Engineer: The target is a cupin domain-containing protein from Nonomuraea, possibly just one domain of it: MNEFCGPLRLGYDAAVVSSSGLAVTEVRELPAPFKCALFTVPQGATTELDQHDVAEMWFIHHGSGTLLSDGEELAVRAGDAIHFPGRVPHQLRNTGGEPLEVFSVWWQE

The starting design is a 65-residue minibinder: MRTIAEELAELWRKAQRIVAEGGGEEAWRELRREAEERARRQDRAALELLGSFVEFLREFMEARQ

Modelled complex:
Amino acid sequence: MNEFCGPLRLGYDAAVVSSSGLAVTEVRELPAPFKCALFTVPQGATTELDQHDVAEMWFIHHGSGTLLSDGEELAVRAGDAIHFPGRVPHQLRNTGGEPLEVFSVWWQE
Amino acid sequence: MRTIAEELAELWRKAQRIVAEGGGEEAWRELRREAEERARRQDRAALELLGSFVEFLREFMEARQ
Repeated sequence: MNEFCGPLRLGYDAAVVSSSGLAVTEVRELPAPFKCALFTVPQGATTELDQHDVAEMWFIHHGSGTLLSDGEELAVRAGDAIHFPGRVPHQLRNTGGEPLEVFSVWWQE
Repeated sequence: MRTIAEELAELWRKAQRIVAEGGGEEAWRELRREAEERARRQDRAALELLGSFVEFLREFMEARQ
């Protein structure tokens, strides 16, 4: 018998907010082979430069901005998906007029 | 053949369409089915990852409407 499992109910940690207003909320206890977080870059703010071994993707949920990665600048906007293979440096600047909301997913390959 | 990253990106776009069109259970079930079909051609780890991702997208996107 095939059984439909209902939607996954997500738990979230409390948001961690930096002095620049960057807010990061990690999804708790996700029964999946990836981890994820929501982060919000307030207007005019820039994330810290990040670099790590895990593969990561950013899914732009709301807003627009400028991605700085591997020496390149790219415009990003809601609906975009960006992939960072492991060890690729990345940084996001909110150059738009709204809070820039990003859903981040990372996993070991 | 698409990479895992490319598959995740496509699922993200389709999930956005489901939300934009007001889709319900059937639309999400069909997206899950599609993800699993593509993953089955790769391996077991892909099956778990892509299937779980669709369930996550549904919960995340419906909570933020």

How does it sit on the target?

Analyst: Every structure and binding effect here comes from computation rather than measurement. Two binder helices lie against a largely hydrophobic surface of strands and loops. On helix 1, I4, A5 and L8 cover the target's M57, H83 and W107, while W12 rests on target F59 and hydrogen-bonds to the backbone of G79. On helix 3, L49, S52 and F53 meet the target loop from A32 to F34, and F53, F56 and F60 gather around target F103. Binder E59 lies along target L8, R9 and L10, and binder R64 forms a salt bridge with target E101.

Engineer: Do Q16R and E59A make the binder bind better?

Analyst: Yes, predicted binding goes up greatly, and this candidate becomes the baseline. R16 in helix 1 settles against target G79, which glutamine only grazed. A59 in helix 3 keeps target L8 and L10 but leaves R9, and binder R64 gains target H61. Arginine's reach may help, as may removing a charge beside two leucines, but the effects aren't separated.

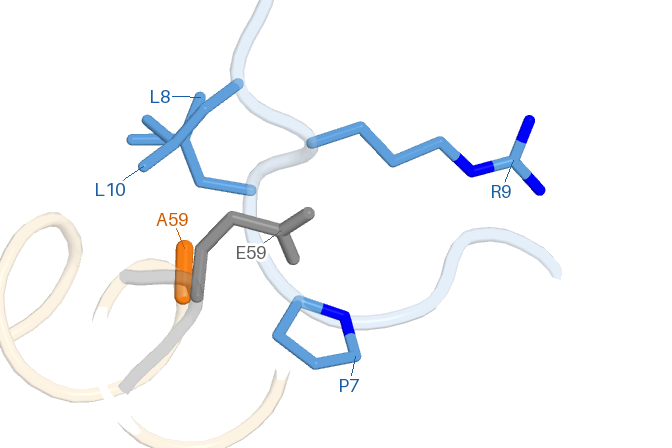
Binder E59A beside target L8, R9 and L10, with the old side chain gray, the new one orange and target residues blue. Only one of the repeated predictions is pictured each time, with dashes for its possible hydrogen bonds; a bond that most other predictions lack is treated as absent in the text.

Engineer: How would you characterise the impact of F60L and R64H on the bound state?

Analyst: It is predicted to be destabilised, so the baseline stays. L60 keeps target L38 and F103, trading H61 for L10. H64, in the binder's tail, hydrogen-bonds to target Y12 and, through backbone, H61. However, binder F53 and F56 both lose target F103, so looser aromatic packing may outweigh the new bonds.

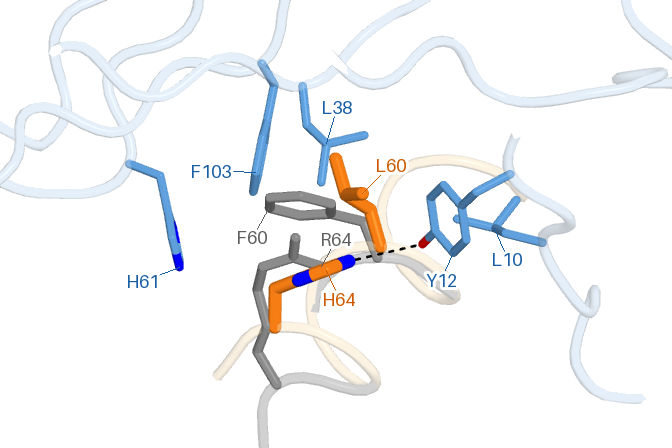
Binder F60L and R64H with target Y12, L38, H61 and F103.

Engineer: Could you tell me whether L8V with F56M tends to improve or spoil binding?

Analyst: It tends to spoil predicted binding badly. The shorter V8 in helix 1 gains target F59 but no longer reaches W107. M56 keeps the phenylalanine's partners, yet binder W12 and F53 come away from target F103. Position 8 may need more length, though either substitution could be responsible.

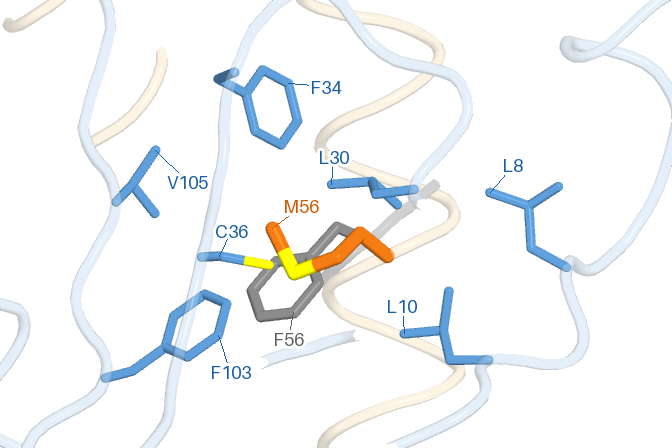
Binder F56M among target L10, F34, C36 and F103.

Engineer: Do F56L, F60L, M61L and R64H sacrifice binding strength?

Analyst: No, predicted strength improves, and all four enter the baseline. L56 leaves target L10 and F103 to sit against L30, F34 and C36. L60 covers target L10, L38 and F103, L61 only skims the surface, and H64 again bonds to target Y12 and H61. F60L and R64H were unfavorable as a pair, so F56L, M61L or both turn the result around. Perhaps leucines at 56 and 60, a helical turn apart, share the space better.

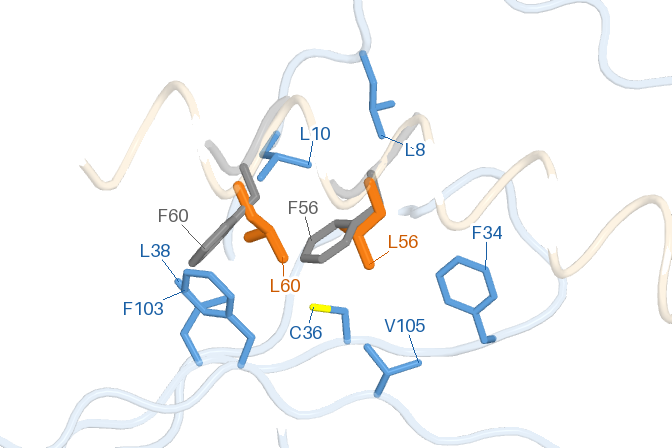
Binder F56L and F60L with target L10, F34, C36, L38 and F103.

Engineer: Quick question: do I4L and A5P give better binding?

Analyst: No, predicted binding stays about the same, and the baseline holds. Near the start of helix 1, L4 still meets target W107, and P5 still meets target M57 and H83. Binder L49 loses target W107 at little apparent cost.

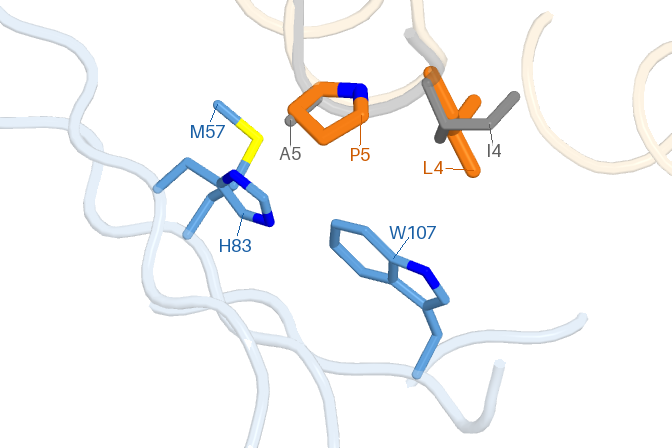
Binder I4L and A5P beside target M57, H83 and W107.

Engineer: What do A5P, L8M, R44P and F53L do to the bound state?

Analyst: The modelled bound state is stabilised, making this the new baseline. M8 retains target M57 and W107, and L53 retains target F34 and F59. P5 keeps only target H83, and P44 gives up a glancing contact with target M1. Binder L57 now reaches target F59, possibly because the smaller L53 leaves room. Prolines can also suit the beginnings of helices, but no single substitution can take the credit.

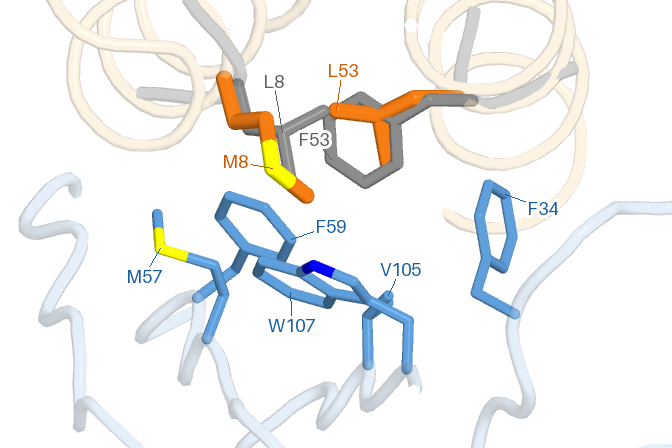
Binder L8M and F53L with target F34, M57, F59 and W107.

Engineer: Would I4L, L49P, L53F and E55P tend to improve or spoil binding?

Analyst: They seem to do neither in the prediction, so none is kept. L4 picks up target W107, while P49 exchanges it for F34. F53 and P55 keep their predecessors' partners. Binder L57 loses target F59, which fits the idea that a ring at 53 crowds it out.

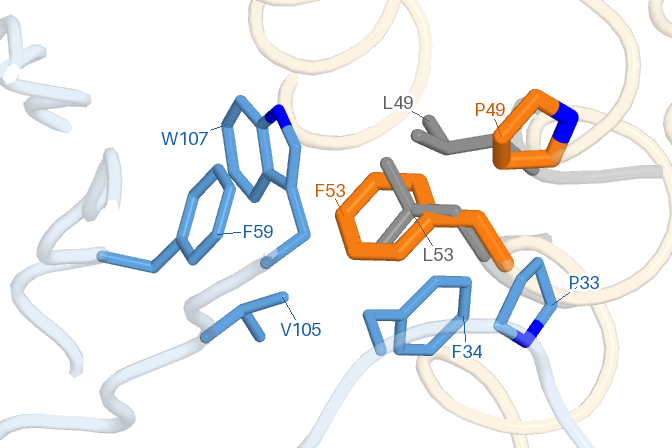
Binder L53F and L49P near target P33, F34, F59 and W107.

Engineer: Is strength sacrificed with E48L, L49M, E55Q and L61I?

Analyst: No, computed strength is preserved, and the baseline is unchanged. Along helix 3, L48 stays on target P33, M49 moves from target P33 to F34, and I61 remains marginal. Q55 adds a hydrogen bond to the backbone of target G6, without evident benefit, perhaps because it merely replaces a bond to water.

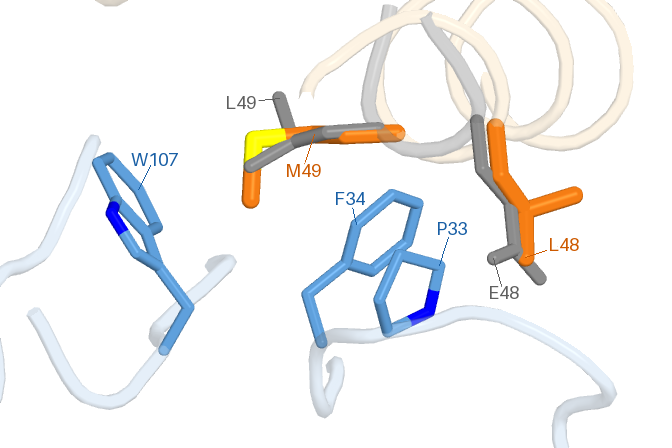
Binder L49M and E48L beside target P33, F34 and W107.

Engineer: Does the binder do better with R29S, E36L, L49G and E55D?

Analyst: No, expected binding is about level, so these aren't adopted. Positions 29 and 36 in helix 2 have no lasting target contact before or after, and D55 still meets target L8. G49 loses target W107 and only brushes P33 and F34, suggesting that the leucine there is dispensable.

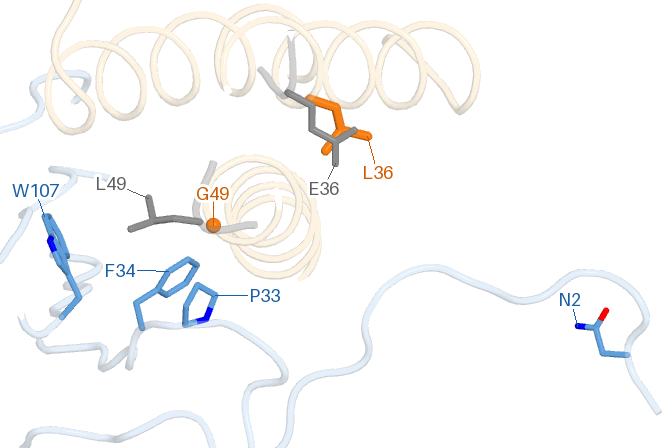
Binder L49G and E36L with target N2, P33, F34 and W107.

Engineer: How does the bound state respond to A9L, L57F, L60I and H64T?

Analyst: It is strongly destabilised in the prediction. L9 rests on target A81 and F57 stays on target F59, but I60 loses target L10. T64 bonds to target H61 while giving up Y12, L38 and F103. Binder W12 also loses its bond to target G79 and its contact with A81, possibly displaced by the larger L9. The damage could come from either region.

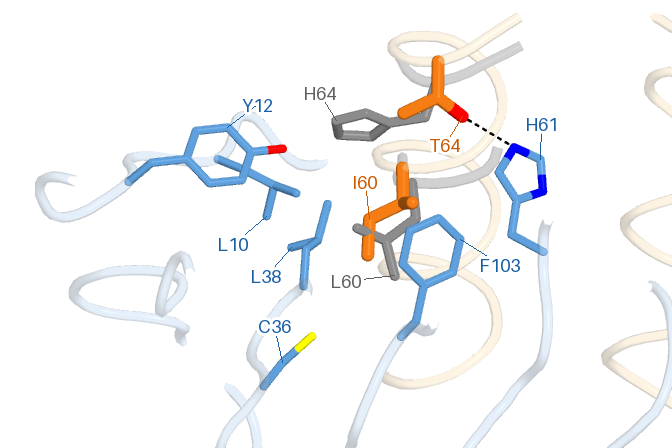
Binder L60I and H64T among target L10, Y12, L38, H61 and F103.

Engineer: I'd like to know whether R16Q with L60Y improves or spoils binding.

Analyst: It tends to spoil modelled binding. Q16 retains only a light touch on target G79. Y60 hydrogen-bonds to target H61 but leaves L10, and binder H64 loses target Y12 and L38. The bulky tyrosine may be making its bond at the histidine's expense.

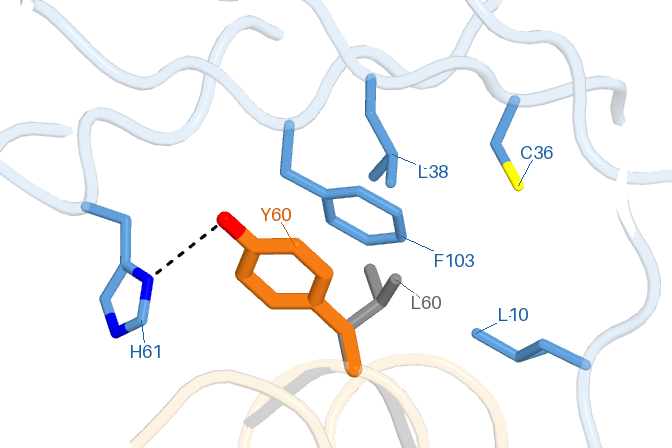
Binder L60Y with target L10, L38, H61 and F103.

Engineer: Do A9L, R32V, L60Q and L61T cost binding strength?

Analyst: Yes, a great deal of predicted strength is sacrificed. This candidate can't be placed reliably, so there are no new contacts to interpret. Of the four original residues, only L60 was firmly engaged, against target L10, L38 and F103. A polar glutamine in that oily patch is a plausible cause.

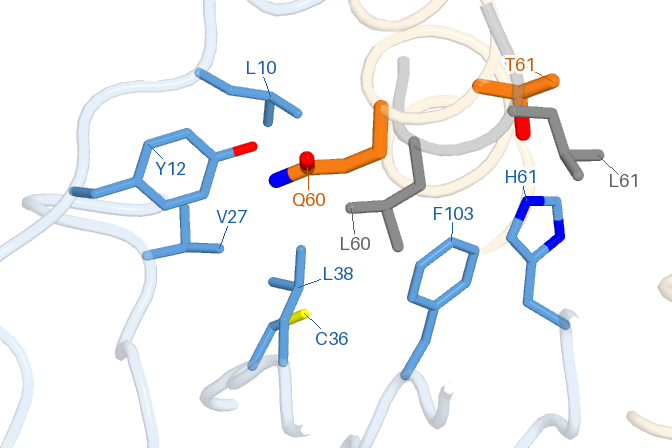
Binder L60Q and L61T, laid onto the baseline's pose, near target L10, L38, H61 and F103.

Engineer: Do R16S and E55K raise binding?

Analyst: No, predicted binding hardly moves, and the baseline stands. S16 lets go of target G79, K55 only grazes target L8, and binder H64 loses its bond to target Y12. Neither that bond nor R16 appears essential, which points toward L60Y as the trouble in the R16Q and L60Y pair.

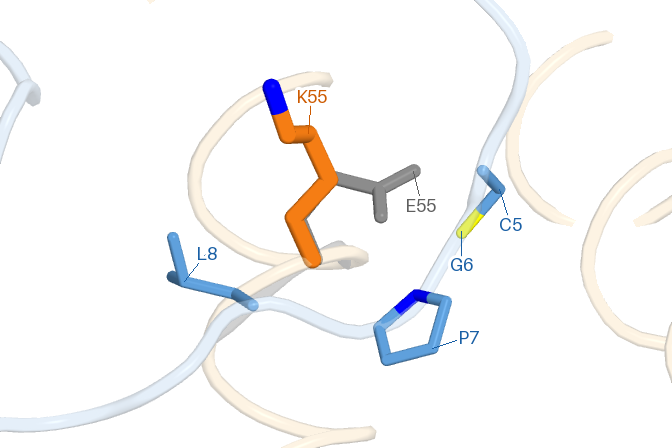
Binder E55K beside target G6, P7 and L8.

Engineer: How would you describe the bound state with R16Q, E55P, L56F and L60F?

Analyst: It is computed to be destabilised. Q16 bonds to the backbone of target G79, P55 adds target F4 and C5, and F56 adds target L10 and A32. Meanwhile F60 trades target L10 for H61, and binder S52 leaves target A32 and F34. With so many gains, the contacts don't readily explain the result. The rings may fit less well, or a mid-helix proline may strain helix 3.

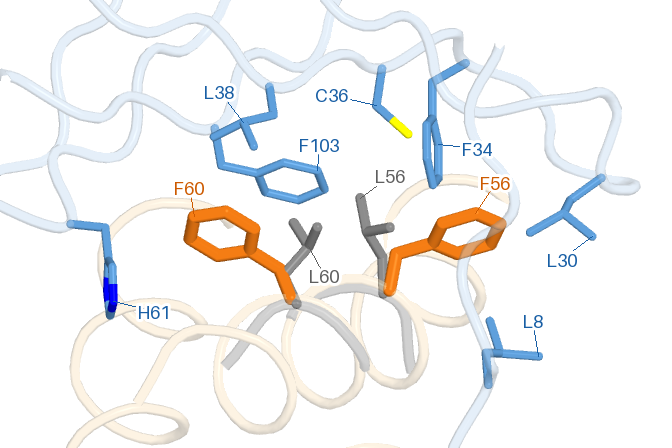
Binder L56F and L60F with target L30, F34, C36, L38 and F103.

Engineer: Are P5K, M8L, L49P and L60V likely to improve binding or spoil it?

Analyst: They are predicted to spoil it severely, and the binder shifts on the target. K5 gains target M57 and W107, while binder L8 and P49 both lose that tryptophan. V60 loses target L10 and F103, and binder W12 loses target A81, F103 and its backbone bond to D80. Valine may be too short to hold helix 3 in place, though the shift blurs the cause.

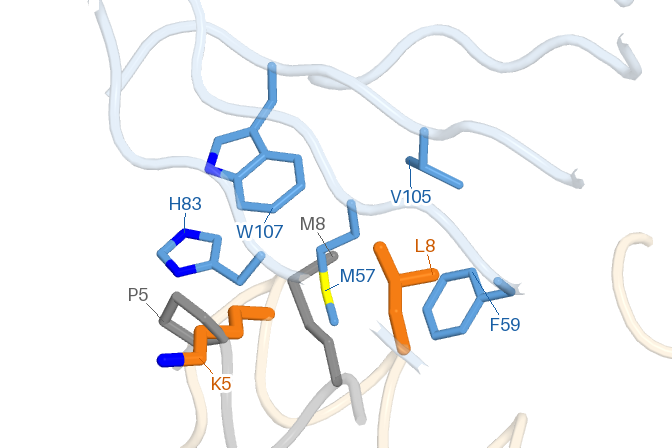
Binder M8L and P5K among target M57, F59, H83, V105 and W107.

Engineer: Would R16V, E36Q, E48V and L57Y give up strength?

Analyst: Yes, expected strength falls sharply. V16 leaves target G79, Q36 stays clear of the interface, and V48 keeps target P33. Y57 remains on target F59, but binder W12 loses packing against target H61 and G79. Since 16, 36 and 48 tolerate other substitutions, I suspect tyrosine crowds W12, which shares target F59 with it. Valine's poor fit in helices could also contribute.

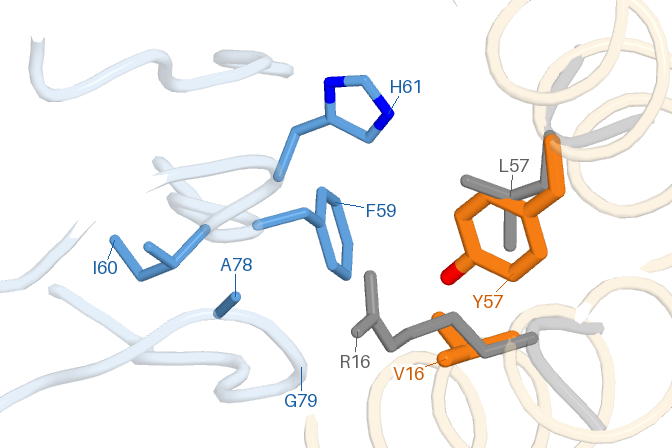
Binder R16V and L57Y near target F59, H61 and G79.

Engineer: Is binding any better with R13E, L53I, R58A and L60G?

Analyst: No, it is predicted to be far worse, with no dependable placement. In the baseline, R13 and R58 only skim the target, whereas L53 and L60 lie against its hydrophobic residues. Glycine removes the side chain covering target L10, L38 and F103 and tends to loosen helices, making L60G the likeliest suspect.

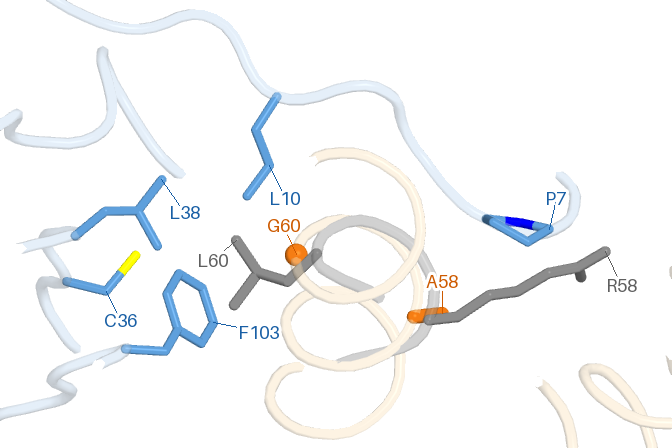
Binder L60G and R58A with target P7, L10, L38 and F103.

Engineer: What is the impact of W12R, E36Y, E48Q and L60V on the bound state?

Analyst: The modelled bound state is greatly destabilised, and its geometry is too uncertain to read. In the baseline, W12 spans target F59, H61, G79, A81 and F103 and bonds to the backbone of G79 and D80. A flexible, charged arginine is unlikely to replace that broad ring. L60V also shortens a central side chain, so W12R can't be blamed alone.

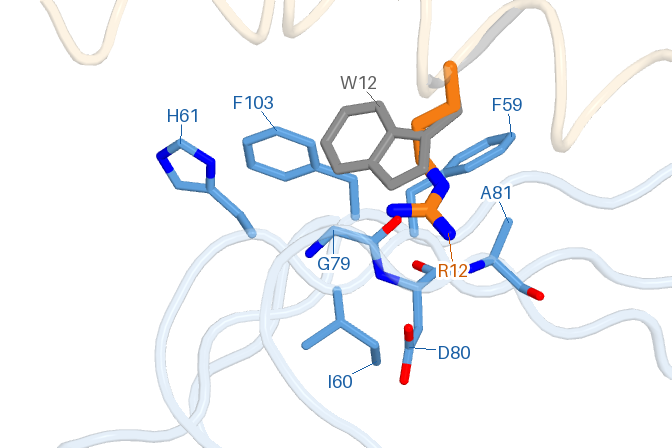
Binder W12R, laid onto the baseline's pose, with target F59, H61, G79, D80, A81 and F103.

Engineer: Which design comes out best overall?

Analyst: The baseline carrying A5P, L8M, Q16R, R44P, F53L, F56L, E59A, F60L, M61L and R64H. Its predicted binding is far better than the starting design's, and its interface is modelled with confidence.

Its sequence is: MRTIPEEMAELWRKARRIVAEGGGEEAWRELRREAEERARRQDPAALELLGSLVELLRALLEAHQ

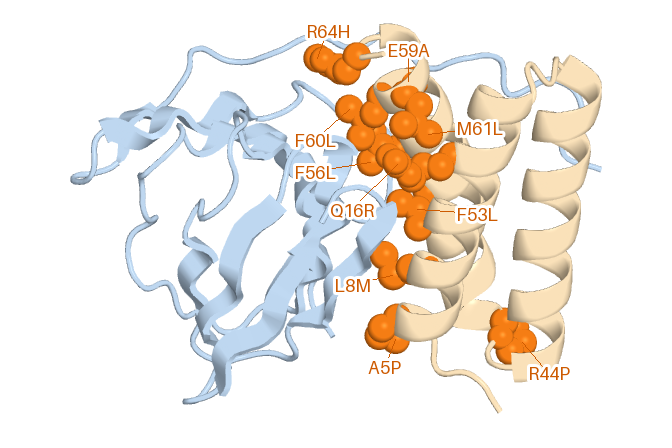
The whole final complex, with the target pale blue, the binder pale orange and side chains that differ from the start as orange spheres.

Engineer: So what does this target want from a binder?

Analyst: The predictions favor two helices presenting hydrophobic side chains of well-matched size. On helix 1, that means tryptophan at 12, combining broad packing with bonds to the target backbone, and a side chain at 8 long enough to reach target M57 and W107, such as methionine. On helix 3, they favor leucines at 53, 56, 57 and 60, spread over target F34, C36, F59, L10, L38 and F103, followed by histidine at 64. These work as a set, since L60 and H64 come out ahead only once L56 and L61 accompany them. Alanine at 59 and arginine at 16 are favored as a pair, though the arginine looks replaceable.

Binder positions 4, 48, 49 and 55 tolerate variety, and extra contacts there bring no clear predicted gain. The predictions argue against replacing W12, enlarging 9 or 57, shortening 8 to valine and, most consistently, exchanging the established L60 for something polar, aromatic, beta-branched or tiny. Each of those warnings is an inference from substitutions made in combination.